The target is a protein from Enterobacterales annotated as a nucleoside transporter, possibly a single domain of it. Its binding site is a set of β-strands and neighbouring loops, approached here by a 123-residue nanobody.

Target sequence: MKEGIYTVVFESSQQSVGEGVVVINNGRVHGGDMAFTIRGIMKRPVMELEVHYYNRDIPSVLGMEEDYWLEMSYREAGEGRYVFSGHVKGHPERMLKACAVFLTPLLK

Starting nanobody: EVQLVESGGGLVQPGGSLTLSCAASGFTVSSYLMAWYRQAPGKKRELVAYILRHGFTRYMDSVKGRFTISRDNAKNSVYLQMNSLRAEDTAVYYCAKANPGGRITSNDNFAYWGQGTLVTVSS

A model of the two together, with the target as the first chain:
């Protein structure tokens, strides 16, 4: 996955939708918004994302009420566009799909 | 104060078309993720389509190719163009604005919803 800053839209099996921003650097993904932080190591066939739910006033799109891990796979779906799919670790019915689109390269 | 007012619902024959409108006040529609949801009798509210802040649109499979979400920033409004309507599209349609975290969840007390507009598709 190309290093850079990405916009992300995500949909859940709970009929919820959201958007965010993530950074891909040195094989790692980092992200955050007003409710969550996300950290992980890019790998195949499945990567794990640590989700820290620090602001419980904003509901999770996955219906989670505590910190959780995502098990995700990903593939390139065009120029600077990546599709992610997976679920909450331990809760395979809580599925998430996401699309990440390249915005800006990192500073050198 | 934030308000969303849906309009444009009505009775229509199968194969017909309707345009739903969502007039917004108290915020700028282009600054938030906006969505259309629908709720058929006896069913849970379901996501239909959404439009991102930068204008990207997404559709659920059941409506892809038949429905188009759009917005008019000058009128501060969001629209749902519904073509090739089917009986299973019969529902109350709701406009929704994302909460401060940029999310809409189906039971979200922090997201904003309109009162809904009824679409009935029958012969």
């Amino acid at each position: 996955m190309k290093e850079g800053i990405y916009t992300v839209v995500f949909e859940s099996s709970q009929q919820s939708v959201g958007e965010g921003v993530v950074v891909i650097n040195n094989g790692r993904v980092h992200g955050g918004d007003m409710a969550f932080t996300i950290r992980g190591i890019m790998k195949r066939p499945v990567m794990e994302l640590e989700v820290h739910y620090y602001n419980r006033d904003i509901p999770s799109v996955l219906g989670m009420e505590e910190d959780y891990w995502l098990e995700m796979s990903y593939r390139e779906a065009g120029e600077g566009r990546y599709v992610f799919s997976g679920h909450v670790k331990g809760h395979p019915e809580r599925m998430l799909k996401a699309c990440a689109v390249f915005l800006t390269p990192l500073l050198k | 104060e934030v308000q969303l007012v849906e309009s444009g619902g009505g009775l229509v024959q199968p194969g017909g078309s309707l345009t739903l409108s969502c007039a917004a006040s108290g915020f700028t529609v282009s600054s938030y993720l906006m969505a259309w949801y629908r709720q058929a009798p006896g069913k849970k509210r379901e996501l239909v389509a959404y439009i991102l802040r930068h204008g990207f649109t997404r559709y659920m499979d059941s409506v892809k190719g038949r429905f188009t979400i759009s917005r008019d920033n000058a009128k501060n409004s969001v629209y749902l163009q519904m073509n090739s309507l089917r009986a299973e599209d019969t529902a109350v349609y709701y406009c929704a604005k994302a909460n401060p975290g940029g999310r809409i969840t189906s039971n979200d007390n922090f997201a904003y919803w309109g009162q809904g507009t009824l679409v009935t598709v029958s012969s």

All structures and outcomes described here are computational predictions, not measurements. Numbering is sequential along each chain, with no antibody scheme, and residues belong to the binder unless identified as the target's.

Initially, CDR1 and CDR2 cover target V9, E11, V17 and E19, while CDR3 pairs backbone to backbone with target V17 and E19 and reaches the loop around target P59. Each variant is built on the best design so far, called the reference, and compared with it. Only improvements are carried forward.

## Variant 1: T105V

T105 in CDR3 rests against target S16 and V61. The prediction for T105V is better binding, and the swap is kept. Valine contacts target P59 and V61, so replacing a hydroxyl with a methyl probably suits this nonpolar loop.

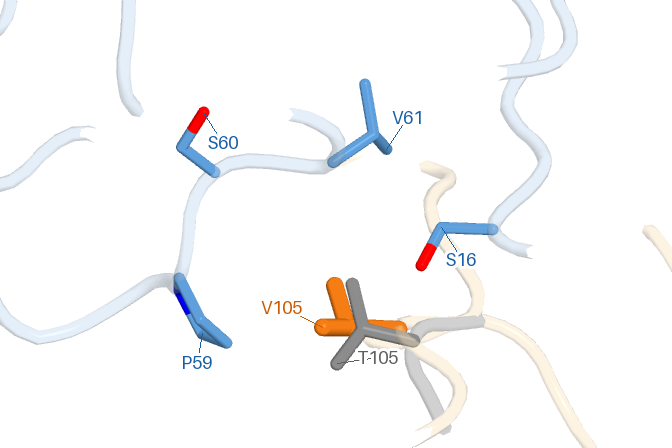
T105V beside target S16, P59, S60 and V61, with the old side chain gray, the new one orange and target residues blue. These views use one predicted model apiece and draw its polar contacts as dashes; the discussion ignores those that don't recur across predictions.

## Variant 2: F56L

F56 in CDR2 has no persistent target contact in the reference. Carrying F56L, the modelled complex appears about as stable as before, and phenylalanine stays. Leucine also finds no partner, which may explain the indifference.

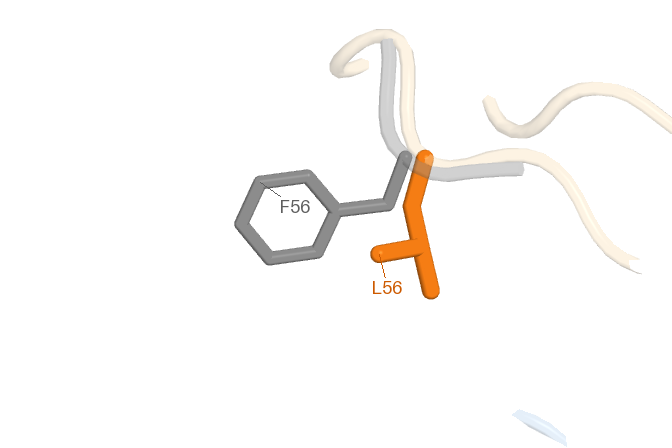
F56L, with no target residue near enough to draw.

## Variant 3: H54Y/A98G

H54 in CDR2 grazes target T7, while A98 in CDR3 makes no lasting contact. Under H54Y/A98G, the interface is expected to weaken. Neither position changes its contacts, leaving the loss unexplained, although glycine might loosen the base of CDR3.

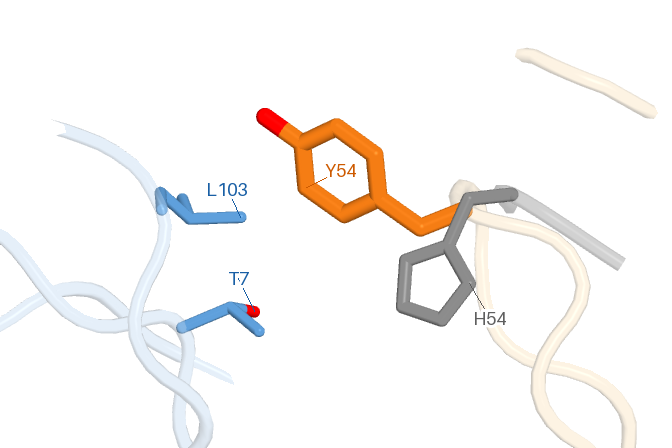
H54Y near target T7 and L103.

## Variant 4: L33K

L33 in CDR1 lies across target V17, G18 and E19, with a backbone hydrogen bond to the last. The predicted effect of L33K on binding is strongly unfavorable. The binder can no longer be placed reliably, perhaps because lysine brings a charge into a closely packed spot.

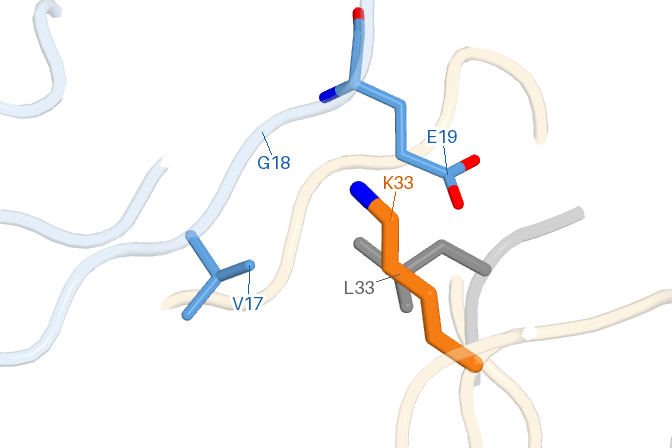
L33K beside target V17, G18 and E19.

## Variant 5: L33Q/L52V/F110L

L33 covers target V17 to E19, L52 in CDR2 meets target V9 and E19, and F110 in CDR3 touches target P59. The L33Q/L52V/F110L variant is predicted to perform worse than the reference. Q33 retains only target V17, V52 keeps both partners, and L110 disengages. Nearby, R103 loses target F10 and V105 loses target V61. Thinner packing is the likely cause, though no single swap can be blamed.

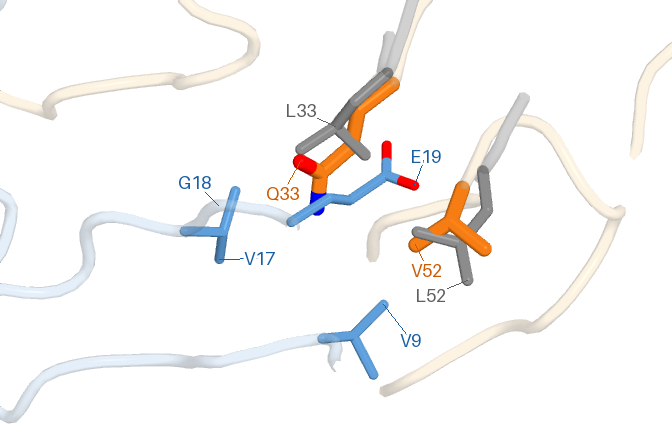
L33Q and L52V with target V9, V17, G18 and E19.

## Variant 6: G101R

G101 in CDR3 lightly brushes target E19, D33, M34 and I58. The G101R variant shows much poorer predicted binding. No dependable binding geometry emerges, suggesting that arginine's length or positive charge is hard to accommodate here.

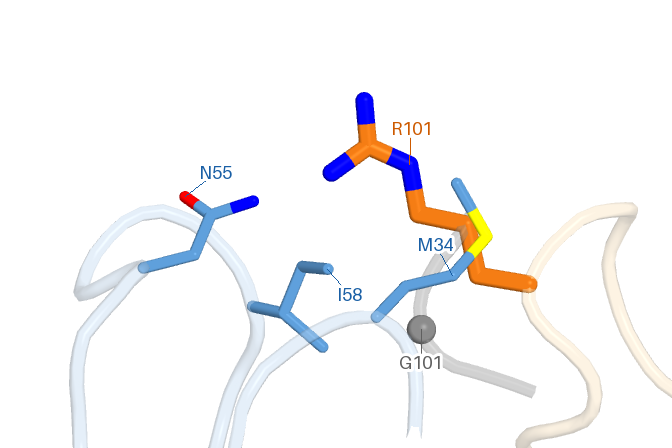
G101R near target M34, N55 and I58.

## Variant 7: L52N/F56L

L52 sits against target V9 and E19, while F56 has no stable partner. For L52N/F56L the computed verdict is better, and both swaps enter the reference. N52 preserves the packing and adds hydrogen bonds to target T7 and E19, while L56 settles on target V9, C99 and V101. H54 also gains a hydrogen bond to target T7, and framework L47 reaches target V17. Since F56L alone is neutral, asparagine's polar contacts probably matter, possibly by positioning CDR2 so that leucine meets the hydrophobic patch.

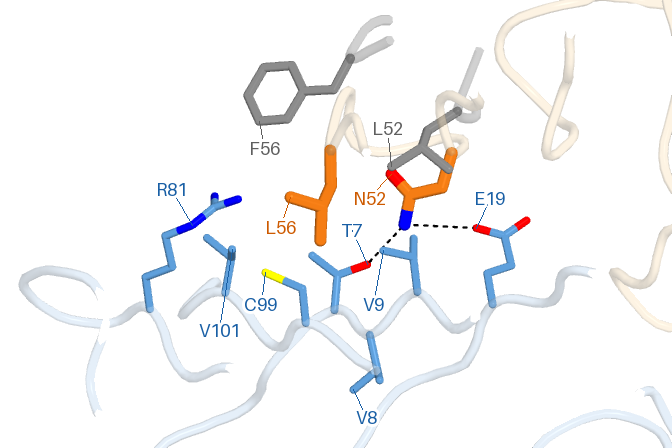
L52N/F56L among target T7, V9, E19, C99 and V101.

## Variant 8: A111D

A111 in CDR3 makes no sustained contact with the target. With A111D, the modelled complex appears far less stable than the reference. Aspartate gains no partner, but the binder shifts: the backbone hydrogen bonds from L33 and G102 to target E19 disappear, as does N52's packing against it. The new charge may act indirectly, by disturbing the conformation of CDR3.

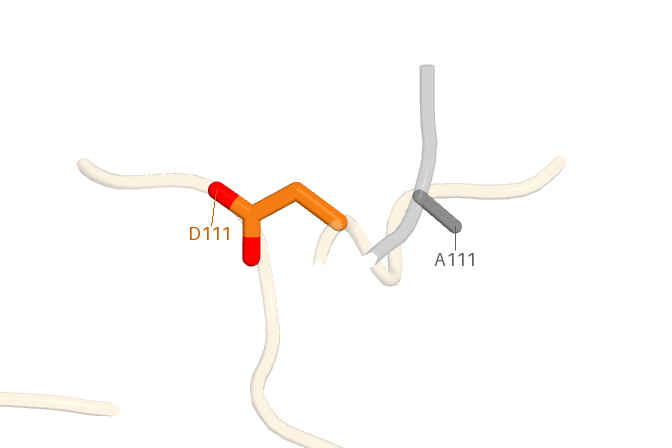
A111D, with no target residue within drawing distance.

## Variant 9: N52F

N52 hydrogen-bonds to target T7 and E19 and touches target V9. Under N52F, the interface is predicted to become much weaker. Phenylalanine contacts target T7, V8, V9 and E19 but cannot supply those bonds. H54 also loses its bond to target T7, and L33 and L56 lose some packing. Added bulk seems a poor substitute for a small polar group.

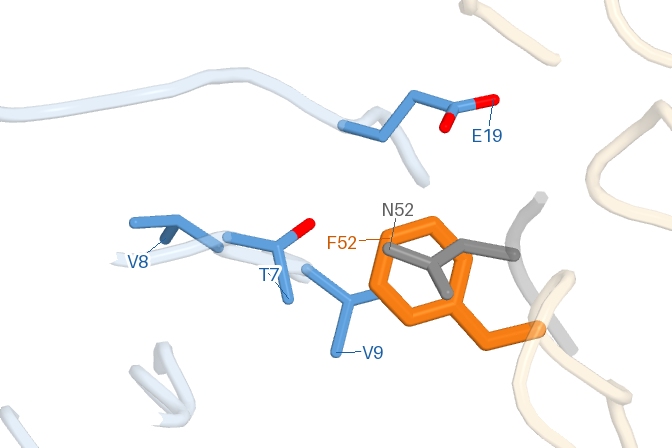
N52F against target T7, V8, V9 and E19.

## Variant 10: L33H/R58V

L33 spans target V17 to E19, while R58 in CDR2 leans on target V9 and forms a salt bridge with target E11. The computed effect of L33H/R58V is highly unfavorable. No reliable arrangement of the complex results. Valine cannot form the salt bridge and histidine may fit leucine's place poorly, but their contributions cannot be separated.

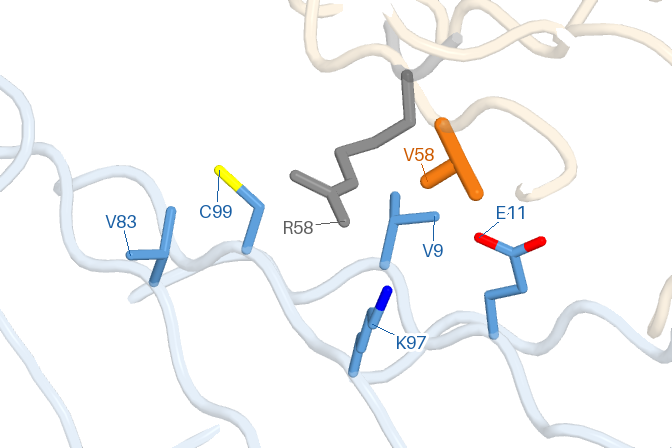
R58V near target V9, E11, V83, K97 and C99.

## Variant 11: Y50M/I104M

Y50 in CDR2 covers target V9, E11 and V17 and hydrogen-bonds to the glutamate. I104 in CDR3 holds target V17 through packing and backbone pairing. In the prediction, Y50M/I104M fares worse than the reference. M104 preserves both interactions, whereas M50 loses target E11 and R58 loses its salt bridge to that residue. This hints that the tyrosine matters, although neither swap is tested alone.

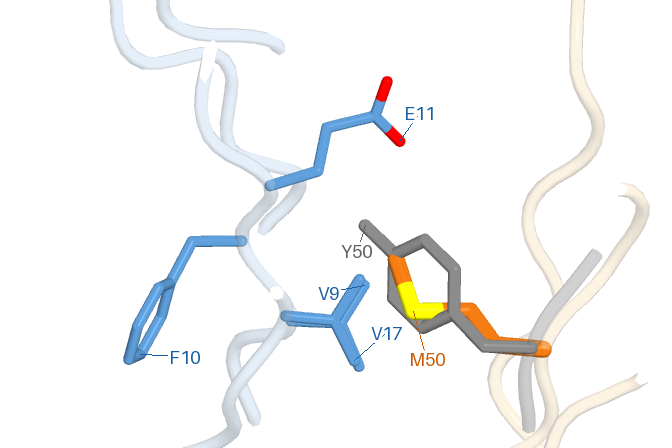
Y50M over target V9, F10, E11 and V17.

## Variant 12: L56F/V105T

L56 contacts target V9, C99 and V101, and V105 now touches target S16 and P59. The prediction for the double reversion L56F/V105T is worse binding. F56 retains only target V101, while T105 keeps both partners. Reduced packing at 56 and greater polarity at 105 could each contribute.

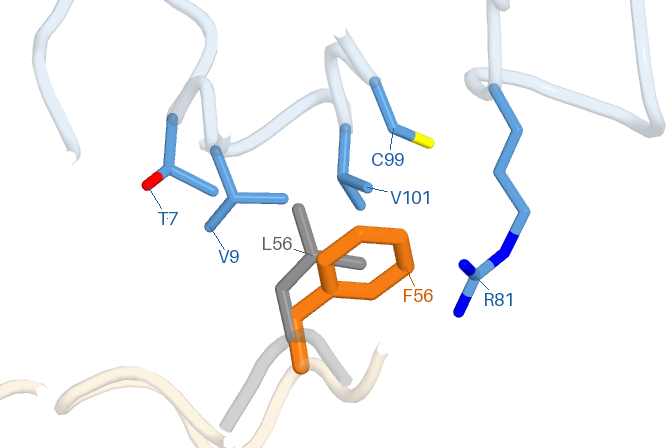
L56F with target T7, V9, R81, C99 and V101.

## Variant 13: N99G/G101E/F110I

Within CDR3, N99 skims target P59, G101 skims target M34 and I58, and F110 rests on target P59. Carrying N99G/G101E/F110I, the modelled complex appears more stable and becomes the reference. E101 lies against target I58, while G99 and I110 have no regular partners. Y50 gains target F10 and framework D61 forms a salt bridge with target K97, although L33 loses its backbone bond to target E19. The benefit may come from a broader readjustment and cannot be assigned to one swap.

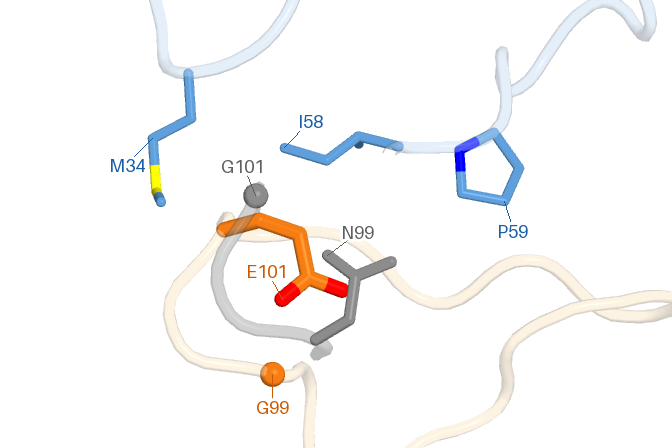
G101E and N99G near target M34, I58 and P59.

## Variant 14: R53Y

R53 in CDR2 lies against target E19 and forms a salt bridge with it. Under R53Y, the interface is expected to weaken sharply. Tyrosine hydrogen-bonds to target T7 instead, and Y50 loses its bonds to the backbone of target F10 and E11. The new bond apparently cannot replace the charge pair.

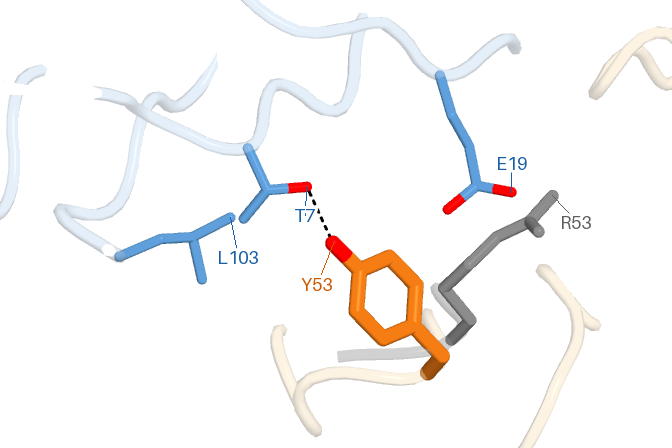
R53Y beside target T7, E19 and L103.

## Variant 15: N52L/H54Y

N52 hydrogen-bonds to target T7 and E19, and H54 contacts target T7 and L103. The predicted effect of N52L/H54Y on binding is severely unfavorable. L52 touches target V9 and E19 without hydrogen bonding, Y54 keeps only target T7, and L33 and Y50 lose contacts. Removal of the polar anchor at 52 is a plausible cause.

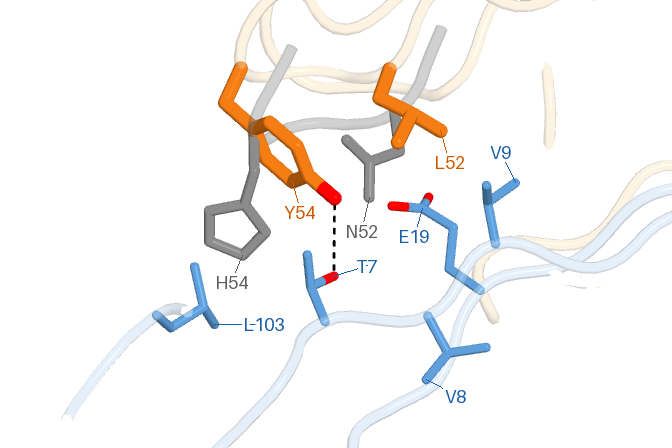
N52L/H54Y with target T7, V8, V9, E19 and L103.

## Variant 16: H54Y

H54, which sits on target T7 and L103, is now swapped alone. The H54Y variant is predicted to perform on par with the reference and is not adopted. Tyrosine keeps both contacts, and L33 regains its backbone bond to target E19. This tolerance implicates N52L in variant 15 and, less securely given the different background, A98G in variant 3.

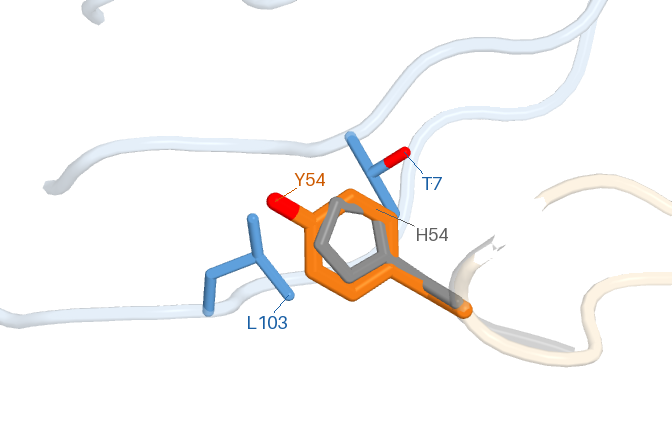
H54Y against target T7 and L103.

## Variant 17: D108W/N109I

In CDR3, D108 only just reaches target P59, and N109 has no consistent partner. The D108W/N109I variant shows far poorer computed binding. W108 lies on target P59 and R103 gains loop contacts, but I109 remains unengaged and Y50 loses its bonds to the backbone of target F10 and E11. The two hydrophobic residues may reshape CDR3 at the expense of the strand contacts.

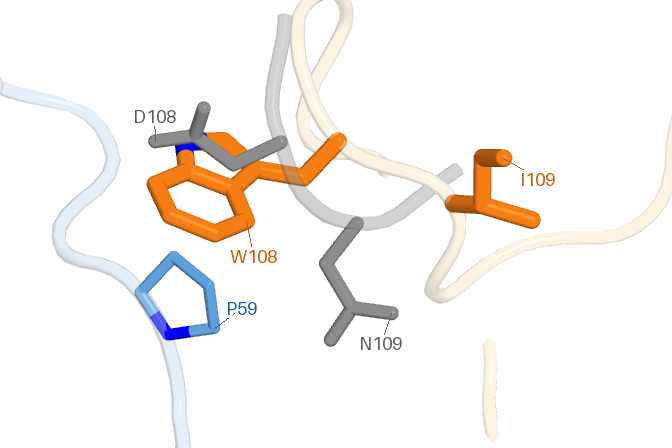
D108W/N109I near target P59.

## The resulting interface

The best design overall is variant 13, which carries L52N/F56L/N99G/G101E/T105V/F110I. It is predicted to bind far better than the starting nanobody, with a confidently modelled interface.

Final sequence: EVQLVESGGGLVQPGGSLTLSCAASGFTVSSYLMAWYRQAPGKKRELVAYINRHGLTRYMDSVKGRFTISRDNAKNSVYLQMNSLRAEDTAVYYCAKAGPEGRIVSNDNIAYWGQGTLVTVSS

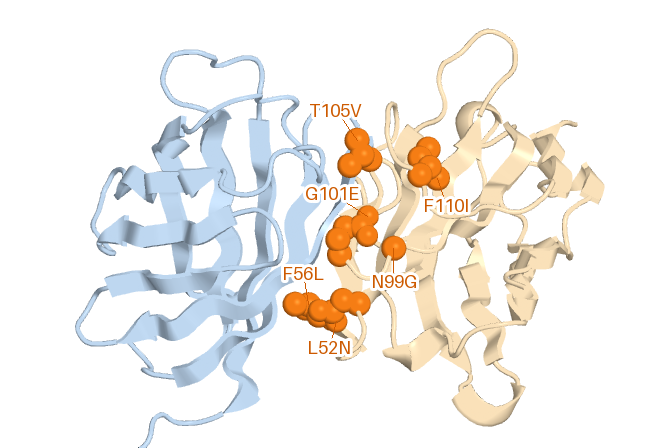
The final complex, with the target pale blue, the binder pale orange and side chains that differ from the start as orange spheres.

The predictions favor a binder that combines hydrophobic packing on the target's strands with polar partners for two glutamates. Target E19 is met by a small hydrogen-bonding N52 and a positive R53, and target E11 by Y50 and R58. Leucine suits position 33 and, alongside N52, position 56, where it covers target V9, C99 and V101. Position 54 accepts histidine or tyrosine.

In CDR3, the favored arrangement keeps G102 and I104 paired with the backbone of target E19 and V17, R103 bridged to target D33, and a small nonpolar V105 against target P59. Framework Y37 and L47 add hydrogen bonds to target Q15.

The predictions disfavor lysine at 33, large hydrophobic residues at 52, tyrosine in place of R53, and arginine at 101, although glutamate is accommodated there alongside N99G/F110I. They also argue against aspartate at 111 and the bulky hydrophobic pair at 108 and 109, positions that scarcely contact the target yet appear able to disturb hydrogen bonds elsewhere in the interface.